Mutating a helical minibinder against a DUF416 family protein

The target is a DUF416 family protein from Gammaproteobacteria: MLQNPIHLRLERLASWQHVTFMACLCERMYPNYAVFCQQTGFGDGQIYRRILDLIWETLTVKDAKVNFDSQLEKFEEAIPSADDFDLYGVYPAIDACVALSHRTSTACSSVSQ

The starting design is a 74-residue minibinder: MARKLTREEILAALAELAENQEKASANARKVIKRVREEGGEGSDELLRFLIGEERHFKETAANLKEIIKEIRKR

Predicted structure:
Amino acid sequence: MLQNPIHLRLERLASWQHVTFMACLCERMYPNYAVFCQQTGFGDGQIYRRILDLIWETLTVKDAKVNFDSQLEKFEEAIPSADDFDLYGVYPAIDACVALSHRTSTACSSVSQ
Amino acid sequence: MARKLTREEILAALAELAENQEKASANARKVIKRVREEGGEGSDELLRFLIGEERHFKETAANLKEIIKEIRKR
């Protein structure tokens, strides 16, 4: 359980602070995707890991020039569809993928109605 | 459709995860330093969150290393 989750108001954070929060979430969710990949042979835990490492680089290295567009294109092909798998582990694997590729902004937009 | 992982595959996966958690801890420490230096609105809340996450990553890495040792004793 996150301490003081009511005080971490995402709408007040600068962009790099949002990315920090998402990087931590992705670290917690990564094992779910990695195990899914090993058990099914689908996807690529290494590309997930590489993208997450690049995200950390943008947060920790001053004036980092990081482009992960090509890694993100490859990652899109590595996202499982729940229709293709008969194991419950596909759902937390999908959640991990959404966290990595989605940040937070699109989810906020879809709730605006 | 899922296959069972071998003992060696499980050990390798746990070792990789432990290493990744140690790296996450180190990265969190670097960002904590940045938050303390830059400050700003919301920085106290972010700092508390990051300190908790850094501790979690560090403890998780240690726990995984202990699990690996227990498996190898068998």
């Amino acid at each position: 359980m996150l301490q003081n989750p009511i005080h971490l108001r995402l709408e007040r954070l600068a962009s790099w602070q949002h990315v920090t929060f998402m990087a931590c979430l992705c670290e917690r969710m990564y094992p779910n995707y990695a195990v899914f990949c090993q058990q099914t042979g689908f996807g690529d835990g290494q590309i997930y890991r590489r993208i997450l490492d690049l995200i950390w680089e943008t947060l920790t290295v001053k004036d980092a020039k990081v482009n992960f567009d090509s890694q993100l294109e490859k990652f899109e092909e590595a996202i499982p569809s729940a229709d293709d798998f008969d194991l419950y582990g596909v759902y937390p694997a999908i959640d991990a993928c959404v966290a990595l590729s989605h940040r937070t902004s699109t989810a906020c937009s879809s709730v605006s109605q | 459709m899922a296959r069972k992982l071998t003992r060696e595959e499980i050990l390798a996966a746990l070792a990789e995860l432990a290493e990744n958690q140690e790296k996450a801890s180190a990265n969190a420490r670097k960002v904590i330093k940045r938050v303390r230096e830059e400050g700003g609105e919301g920085s106290d809340e972010l700092l508390r969150f990051l300190i908790g996450e850094e501790r979690h990553f560090k403890e998780t890495a240690a726990n995984l290393k202990e699990i690996i040792k227990e498996i190898r004793k068998r």

The site is mostly helical. The binder's first helix runs past target Pro31, Arg49, Trp56, Thr60 and Trp16, while its second covers target Gln17, Thr20, Phe21, Cys24, Glu27 and Arg28. The binder's N-terminal loop lies against target Gln38 and Gln39. All structures and binding effects described here are predicted by computation, and none has been measured in a laboratory.

What does E59D do in the binder's second helix? Predicted binding is essentially unchanged. Neither glutamate nor the shorter aspartate makes a lasting contact with the target, so there is probably little to gain or lose. The mutation is not kept.

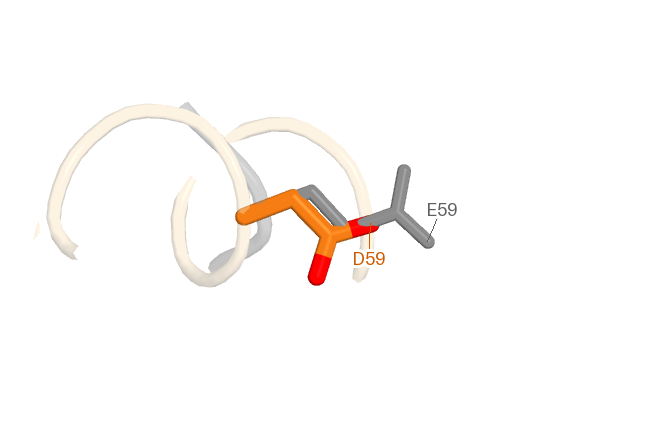
Close-up of E59D, with no target residue near enough to draw; close-ups show the old side chain in gray, the new one in orange and any target residues in blue. Throughout, dashed lines are the polar contacts of just the one model drawn; the text goes by what most predictions agree on, which may be fewer bonds.

How does the design fare with G42M in the loop between the helices and F57I in the second helix? Predicted binding is greatly reduced. Binder Met42 reaches target Arg12 and Leu13, but Ile57 only grazes target Glu27, where phenylalanine rested against both Cys24 and Glu27. Binder Arg3 also loses its backbone hydrogen bond to target Gln39. Removing the broad aromatic ring is a plausible cause, though the mutations are not tested separately. Both are dropped.

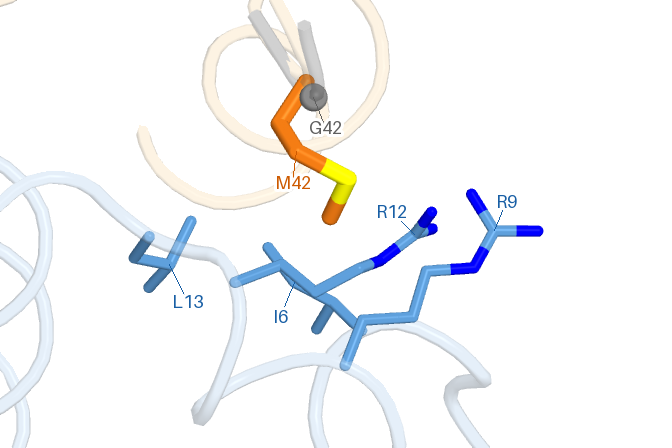
G42M with target Ile6, Arg9, Arg12 and Leu13.

What follows from A28M in the first helix? It leaves predicted binding about the same. Alanine scarcely reaches target Trp56, whereas methionine lies against both Trp56 and Cys24. However, binder Phe57 trades target Cys24 for Arg28, and binder Asn20 loses target Arg49, so gains and losses may cancel. The starting design stays.

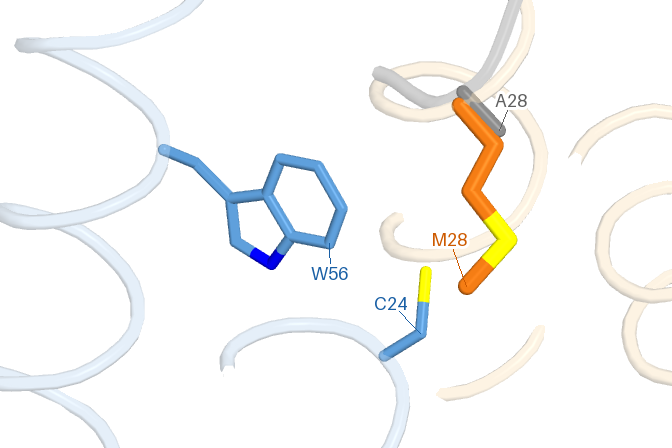
A28M with target Cys24 and Trp56.

What happens with A2H in the N-terminal loop and H56W in the second helix? There is no appreciable change in predicted binding. Binder His2 settles against target Thr40 and Leu87, where alanine made only glancing contacts, and binder Trp56 meets target Arg28 as histidine did. The added contact appears to count for little, and neither mutation is retained.

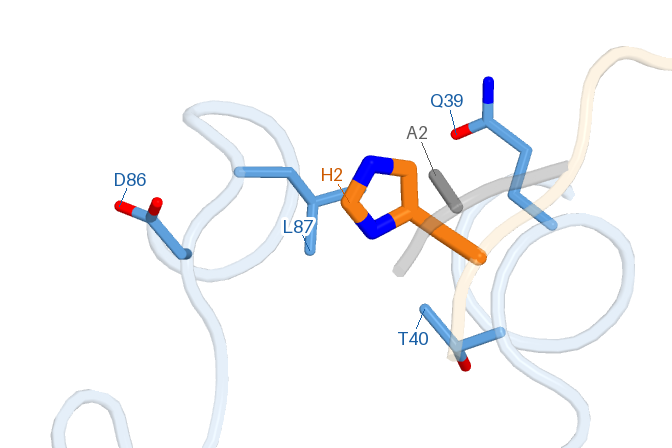
A2H with target Gln39, Thr40, Asp86 and Leu87.

And what does H56W do alone? Predicted binding again holds about level. Either ring can lie against target Arg28, and the larger one finds no additional partner, which may be why it brings no benefit. The starting sequence remains the best design so far.

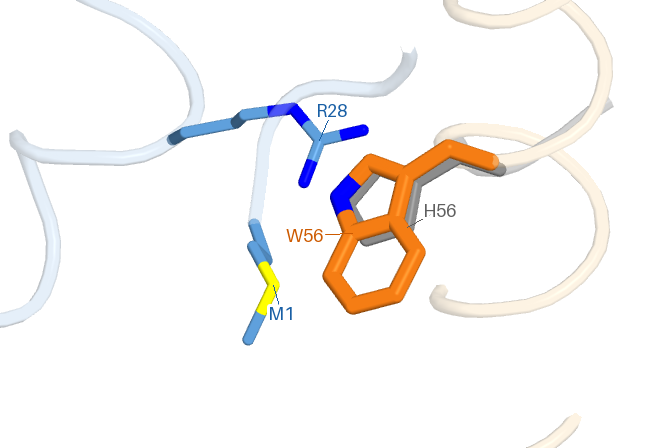
H56W with target Met1 and Arg28.

What is the effect of R3K in the N-terminal loop with N27R in the first helix? This step leaves predicted binding roughly unchanged. Binder Lys3 keeps the hydrogen bond to target Gln39, which uses only backbone atoms. Binder Arg27 touches target Trp56, as asparagine did, and adds a salt bridge to target Asp53. It also comes near the positive target Arg49, which may offset that attraction. The pair is not kept.

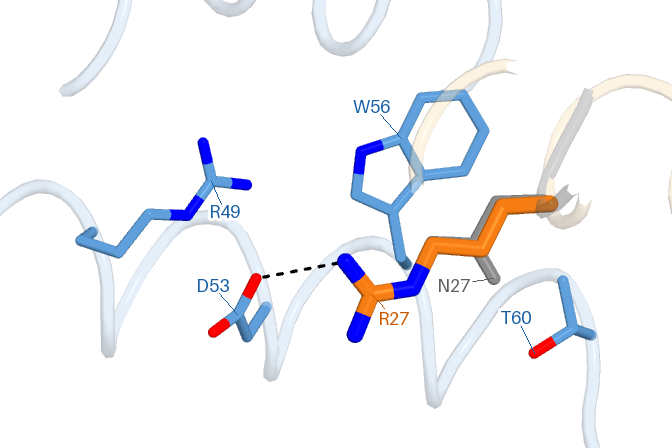
N27R with target Arg49, Asp53, Trp56 and Thr60.

What if N27R comes with L46F in the second helix? Predicted binding is improved. Binder Arg27 again pairs with target Asp53 near Arg49, and lies along target Trp56 and Thr60. Where binder Leu46 met target Gln17, Phe46 spreads across Leu13, Trp16, Gln17 and Thr20, a partly nonpolar patch that should suit a large ring. The previous step hints that Phe46 matters, but L46F is not tested alone, so the gain belongs to the pair. Both are carried forward in the new best design so far.

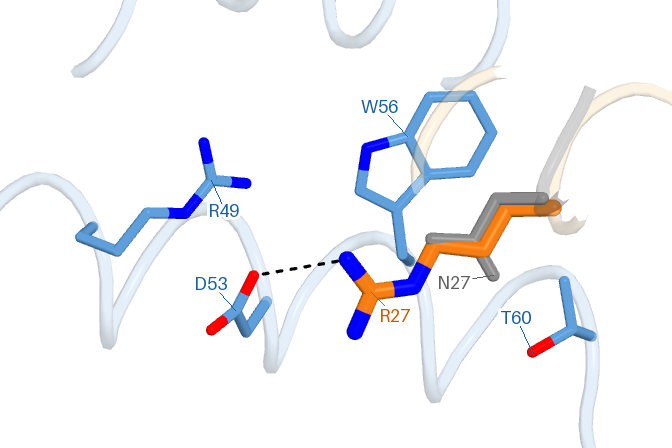
N27R, here made alongside L46F, with target Arg49, Asp53, Trp56 and Thr60.

How does this design respond to R3L and R27L? Its predicted binding is reduced. Binder Leu3 loses the backbone hydrogen bond to target Gln39. Binder Leu27 still touches target Trp56 but gives up Thr60 and the salt bridge to Asp53, which binder Lys23 takes over. The hydrogen bond from binder Glu16 to target Tyr30 also goes. These polar losses may explain the decline, and both arginines stay.

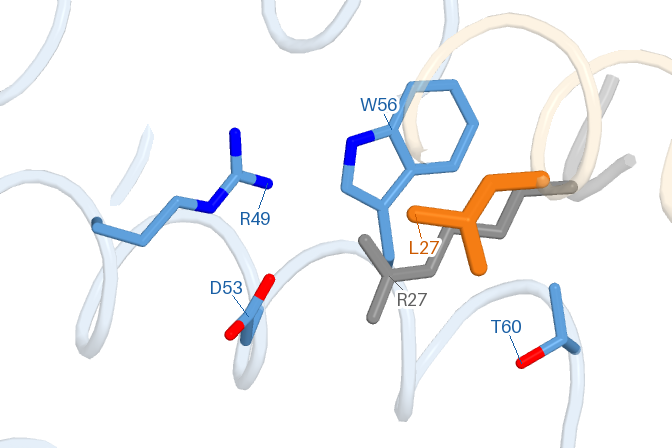
R27L with target Arg49, Asp53, Trp56 and Thr60.

What comes of V31N and R34I, late in the first helix? The result is a large reduction in predicted binding. Binder Arg34 donated a hydrogen bond to the backbone of target Leu59, which the isoleucine side chain cannot do, and Ile34 rests on target Trp16 instead. Binder Asn31, like valine, makes only light contact, but it puts a polar amide near target Trp16 and Trp56. The whole binder shifts and loses its backbone bond to target Gln39. Either mutation could be responsible, and both are discarded.

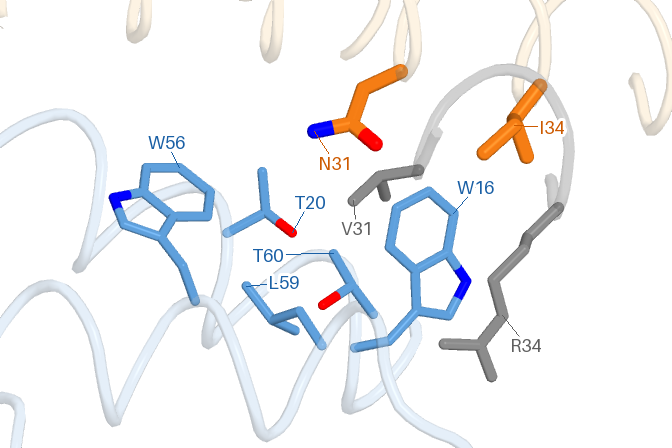
V31N and R34I with target Trp16, Thr20, Trp56, Leu59 and Thr60.

What does R3L do by itself? It reduces predicted binding. Binder Leu3 keeps the backbone hydrogen bond this time and also leans on target Gln39, so the local contacts do not explain the result. Farther away, binder Glu16 loses its hydrogen bond to target Tyr30, and binder Arg27 leaves target Thr60. Since R3L is costly alone, the earlier decline cannot be pinned on R27L. Binder Arg3 is retained.

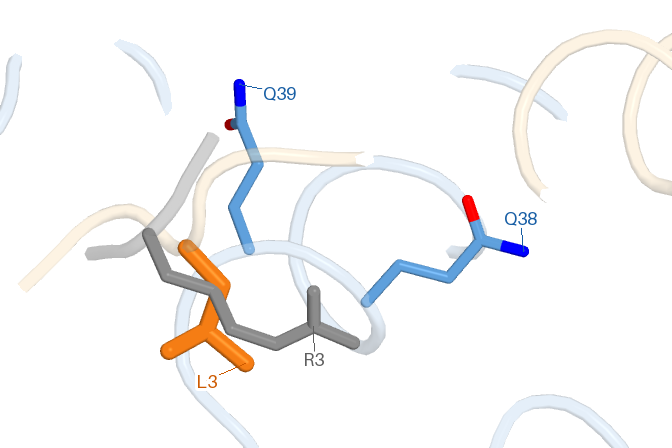
R3L with target Gln38 and Gln39.

Where do L5N in the N-terminal loop and F57M in the second helix lead? Predicted binding falls. Binder Leu5 lay against target Gln38 and Gln39, but asparagine finds no stable partner, and the nearby backbone bond from binder Arg3 disappears. Binder Met57 only brushes target Cys24 and Trp56, in place of the ring's contact with Cys24 and Glu27. A looser loop and a poorer fit may both contribute. Neither mutation is kept.

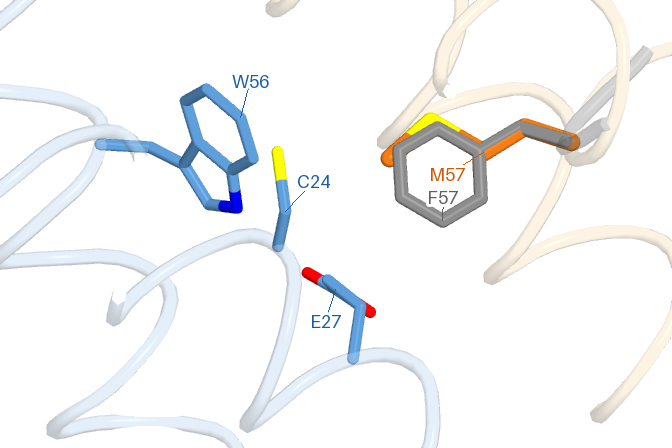
F57M with target Cys24, Glu27 and Trp56.

How about E53M and F57I, a turn apart in the second helix? Predicted binding is sharply reduced. The binder can no longer be placed reliably on the target, so no new contacts can be described. Binder Glu53 had touched target Cys24 and formed a salt bridge with Arg28, which methionine cannot make, while binder Phe57 had covered target Cys24 and Glu27. Losing charge and ring together probably removes an anchor. The best design so far stands.

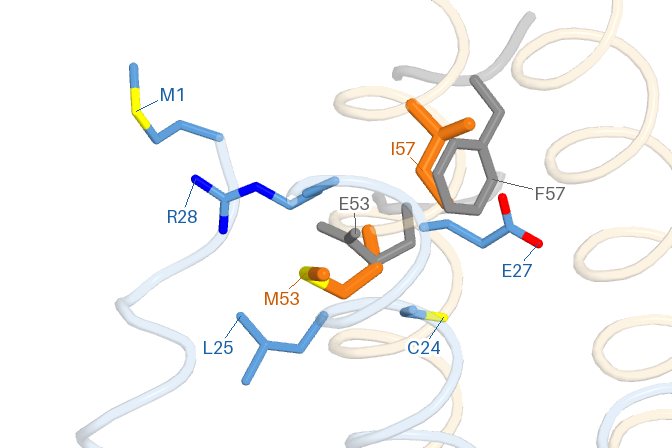
E53M and F57I with target Met1, Cys24, Leu25, Glu27 and Arg28.

What is the result of F49L in the second helix? Little changes in predicted binding. Binder Leu49 keeps target Phe21 but loses Cys24, while binder Phe46 gains contact with Phe21. A smaller hydrophobic side chain seems adequate here, but it is not adopted.

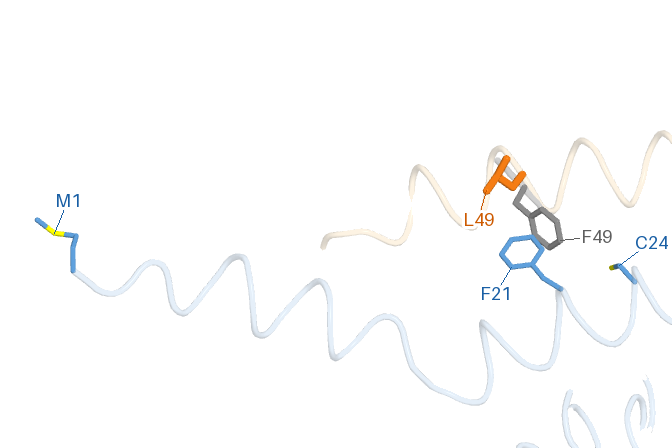
F49L with target Met1, Phe21 and Cys24.

What do E16K and R27S do in the first helix? Together they reduce predicted binding. Binder Lys16 loses glutamate's hydrogen bond to target Tyr30 and only skims Gln46. Binder Ser27 keeps target Trp56 but, being short and neutral, loses Thr60 and the Asp53 salt bridge. Either polar loss could matter, and both mutations are dropped.

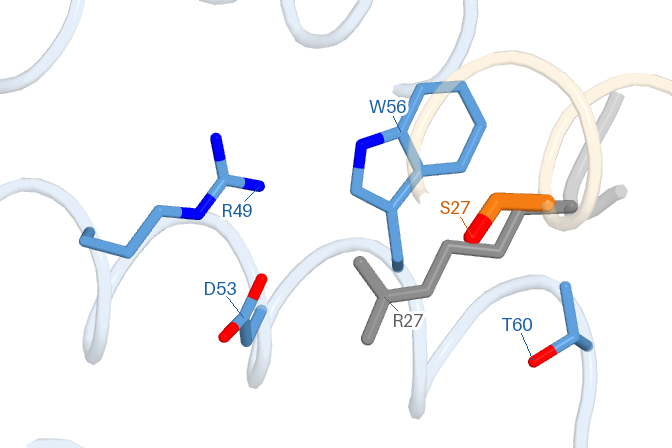
R27S with target Arg49, Asp53, Trp56 and Thr60.

What happens with L17F in the first helix? Predicted binding improves. Binder Leu17 met target Pro31, whereas phenylalanine covers Tyr30, Pro31, Ala34 and Val35. The larger ring probably fills this hydrophobic surface more completely. Elsewhere, binder Glu45 gains a hydrogen bond to the backbone of target Arg9, and binder Phe49 reaches target Pro5. As the only mutation in this step, L17F earns the credit and joins the best design so far.

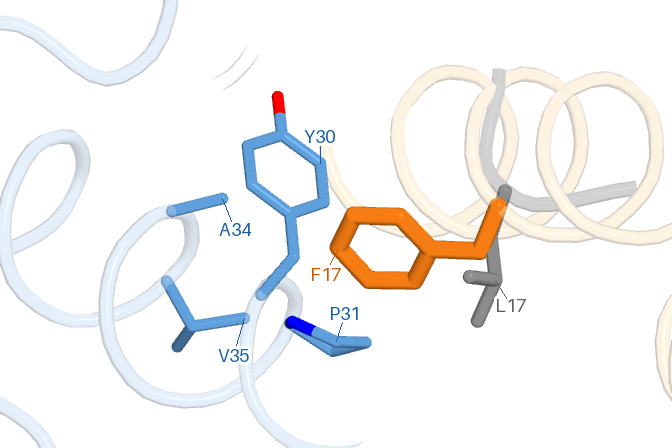
L17F with target Tyr30, Pro31, Ala34 and Val35.

How do M1N at the N-terminus and H56G in the second helix affect the design? Predicted binding is much as before. Binder residue 1 hardly meets target Gln39 in either form. Binder Gly56 gives up target Arg28, and the recently gained contacts with target Arg9 and Pro5 vanish, suggesting that none of these is essential. The mutations are not carried forward.

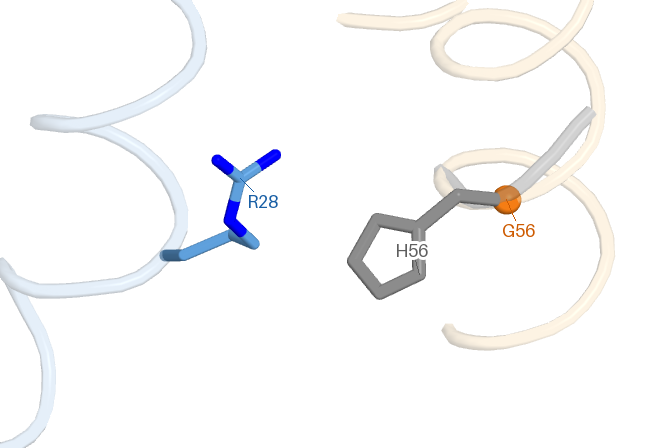
H56G with target Arg28.

The best design overall carries L17F, N27R and L46F, with a confidently modelled interface and improved predicted binding over the start: MARKLTREEILAALAEFAENQEKASARARKVIKRVREEGGEGSDEFLRFLIGEERHFKETAANLKEIIKEIRKR

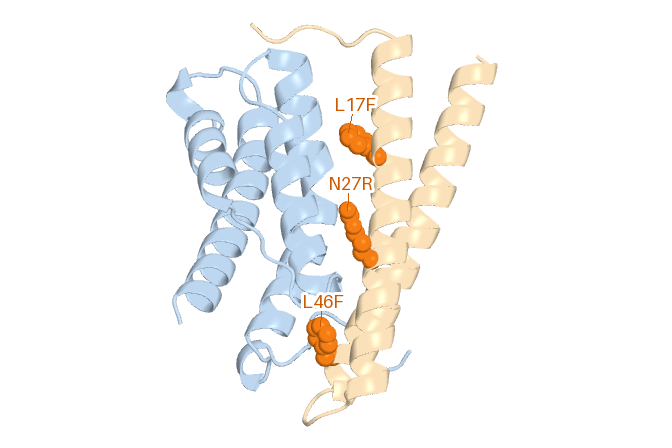
The final complex, with the target in pale blue, the binder in pale orange and the side chains changed by L17F, N27R and L46F as orange spheres.

Against this target, the predictions favor aromatic rings where they can cover a broad patch. The clearest case is binder Phe17 on target Tyr30, Pro31, Ala34 and Val35. Binder Phe46, on the patch around target Trp16, is favored together with Arg27, whose long, positive side chain reaches target Asp53. Extra bulk at binder positions 2, 28 and 56 brings no predicted gain, while position 49 accepts leucine and position 59 accepts aspartate.

The predictions also favor keeping binder Arg3 beside target Gln39, where leucine alone is costly. On the less certain evidence of paired mutations, they favor binder Phe57 over target Cys24 and Glu27, an acidic Glu53 facing target Arg28, and Arg34 bonded to the backbone of target Leu59. The same goes for binder Glu16 at target Tyr30 and for the binder's nonpolar Leu5 and Val31. The changes to avoid are those that accompany reduced predicted binding: an aliphatic side chain in place of the ring at binder position 57, loss of these charged side chains' polar contacts, and asparagine at binder positions 5 or 31.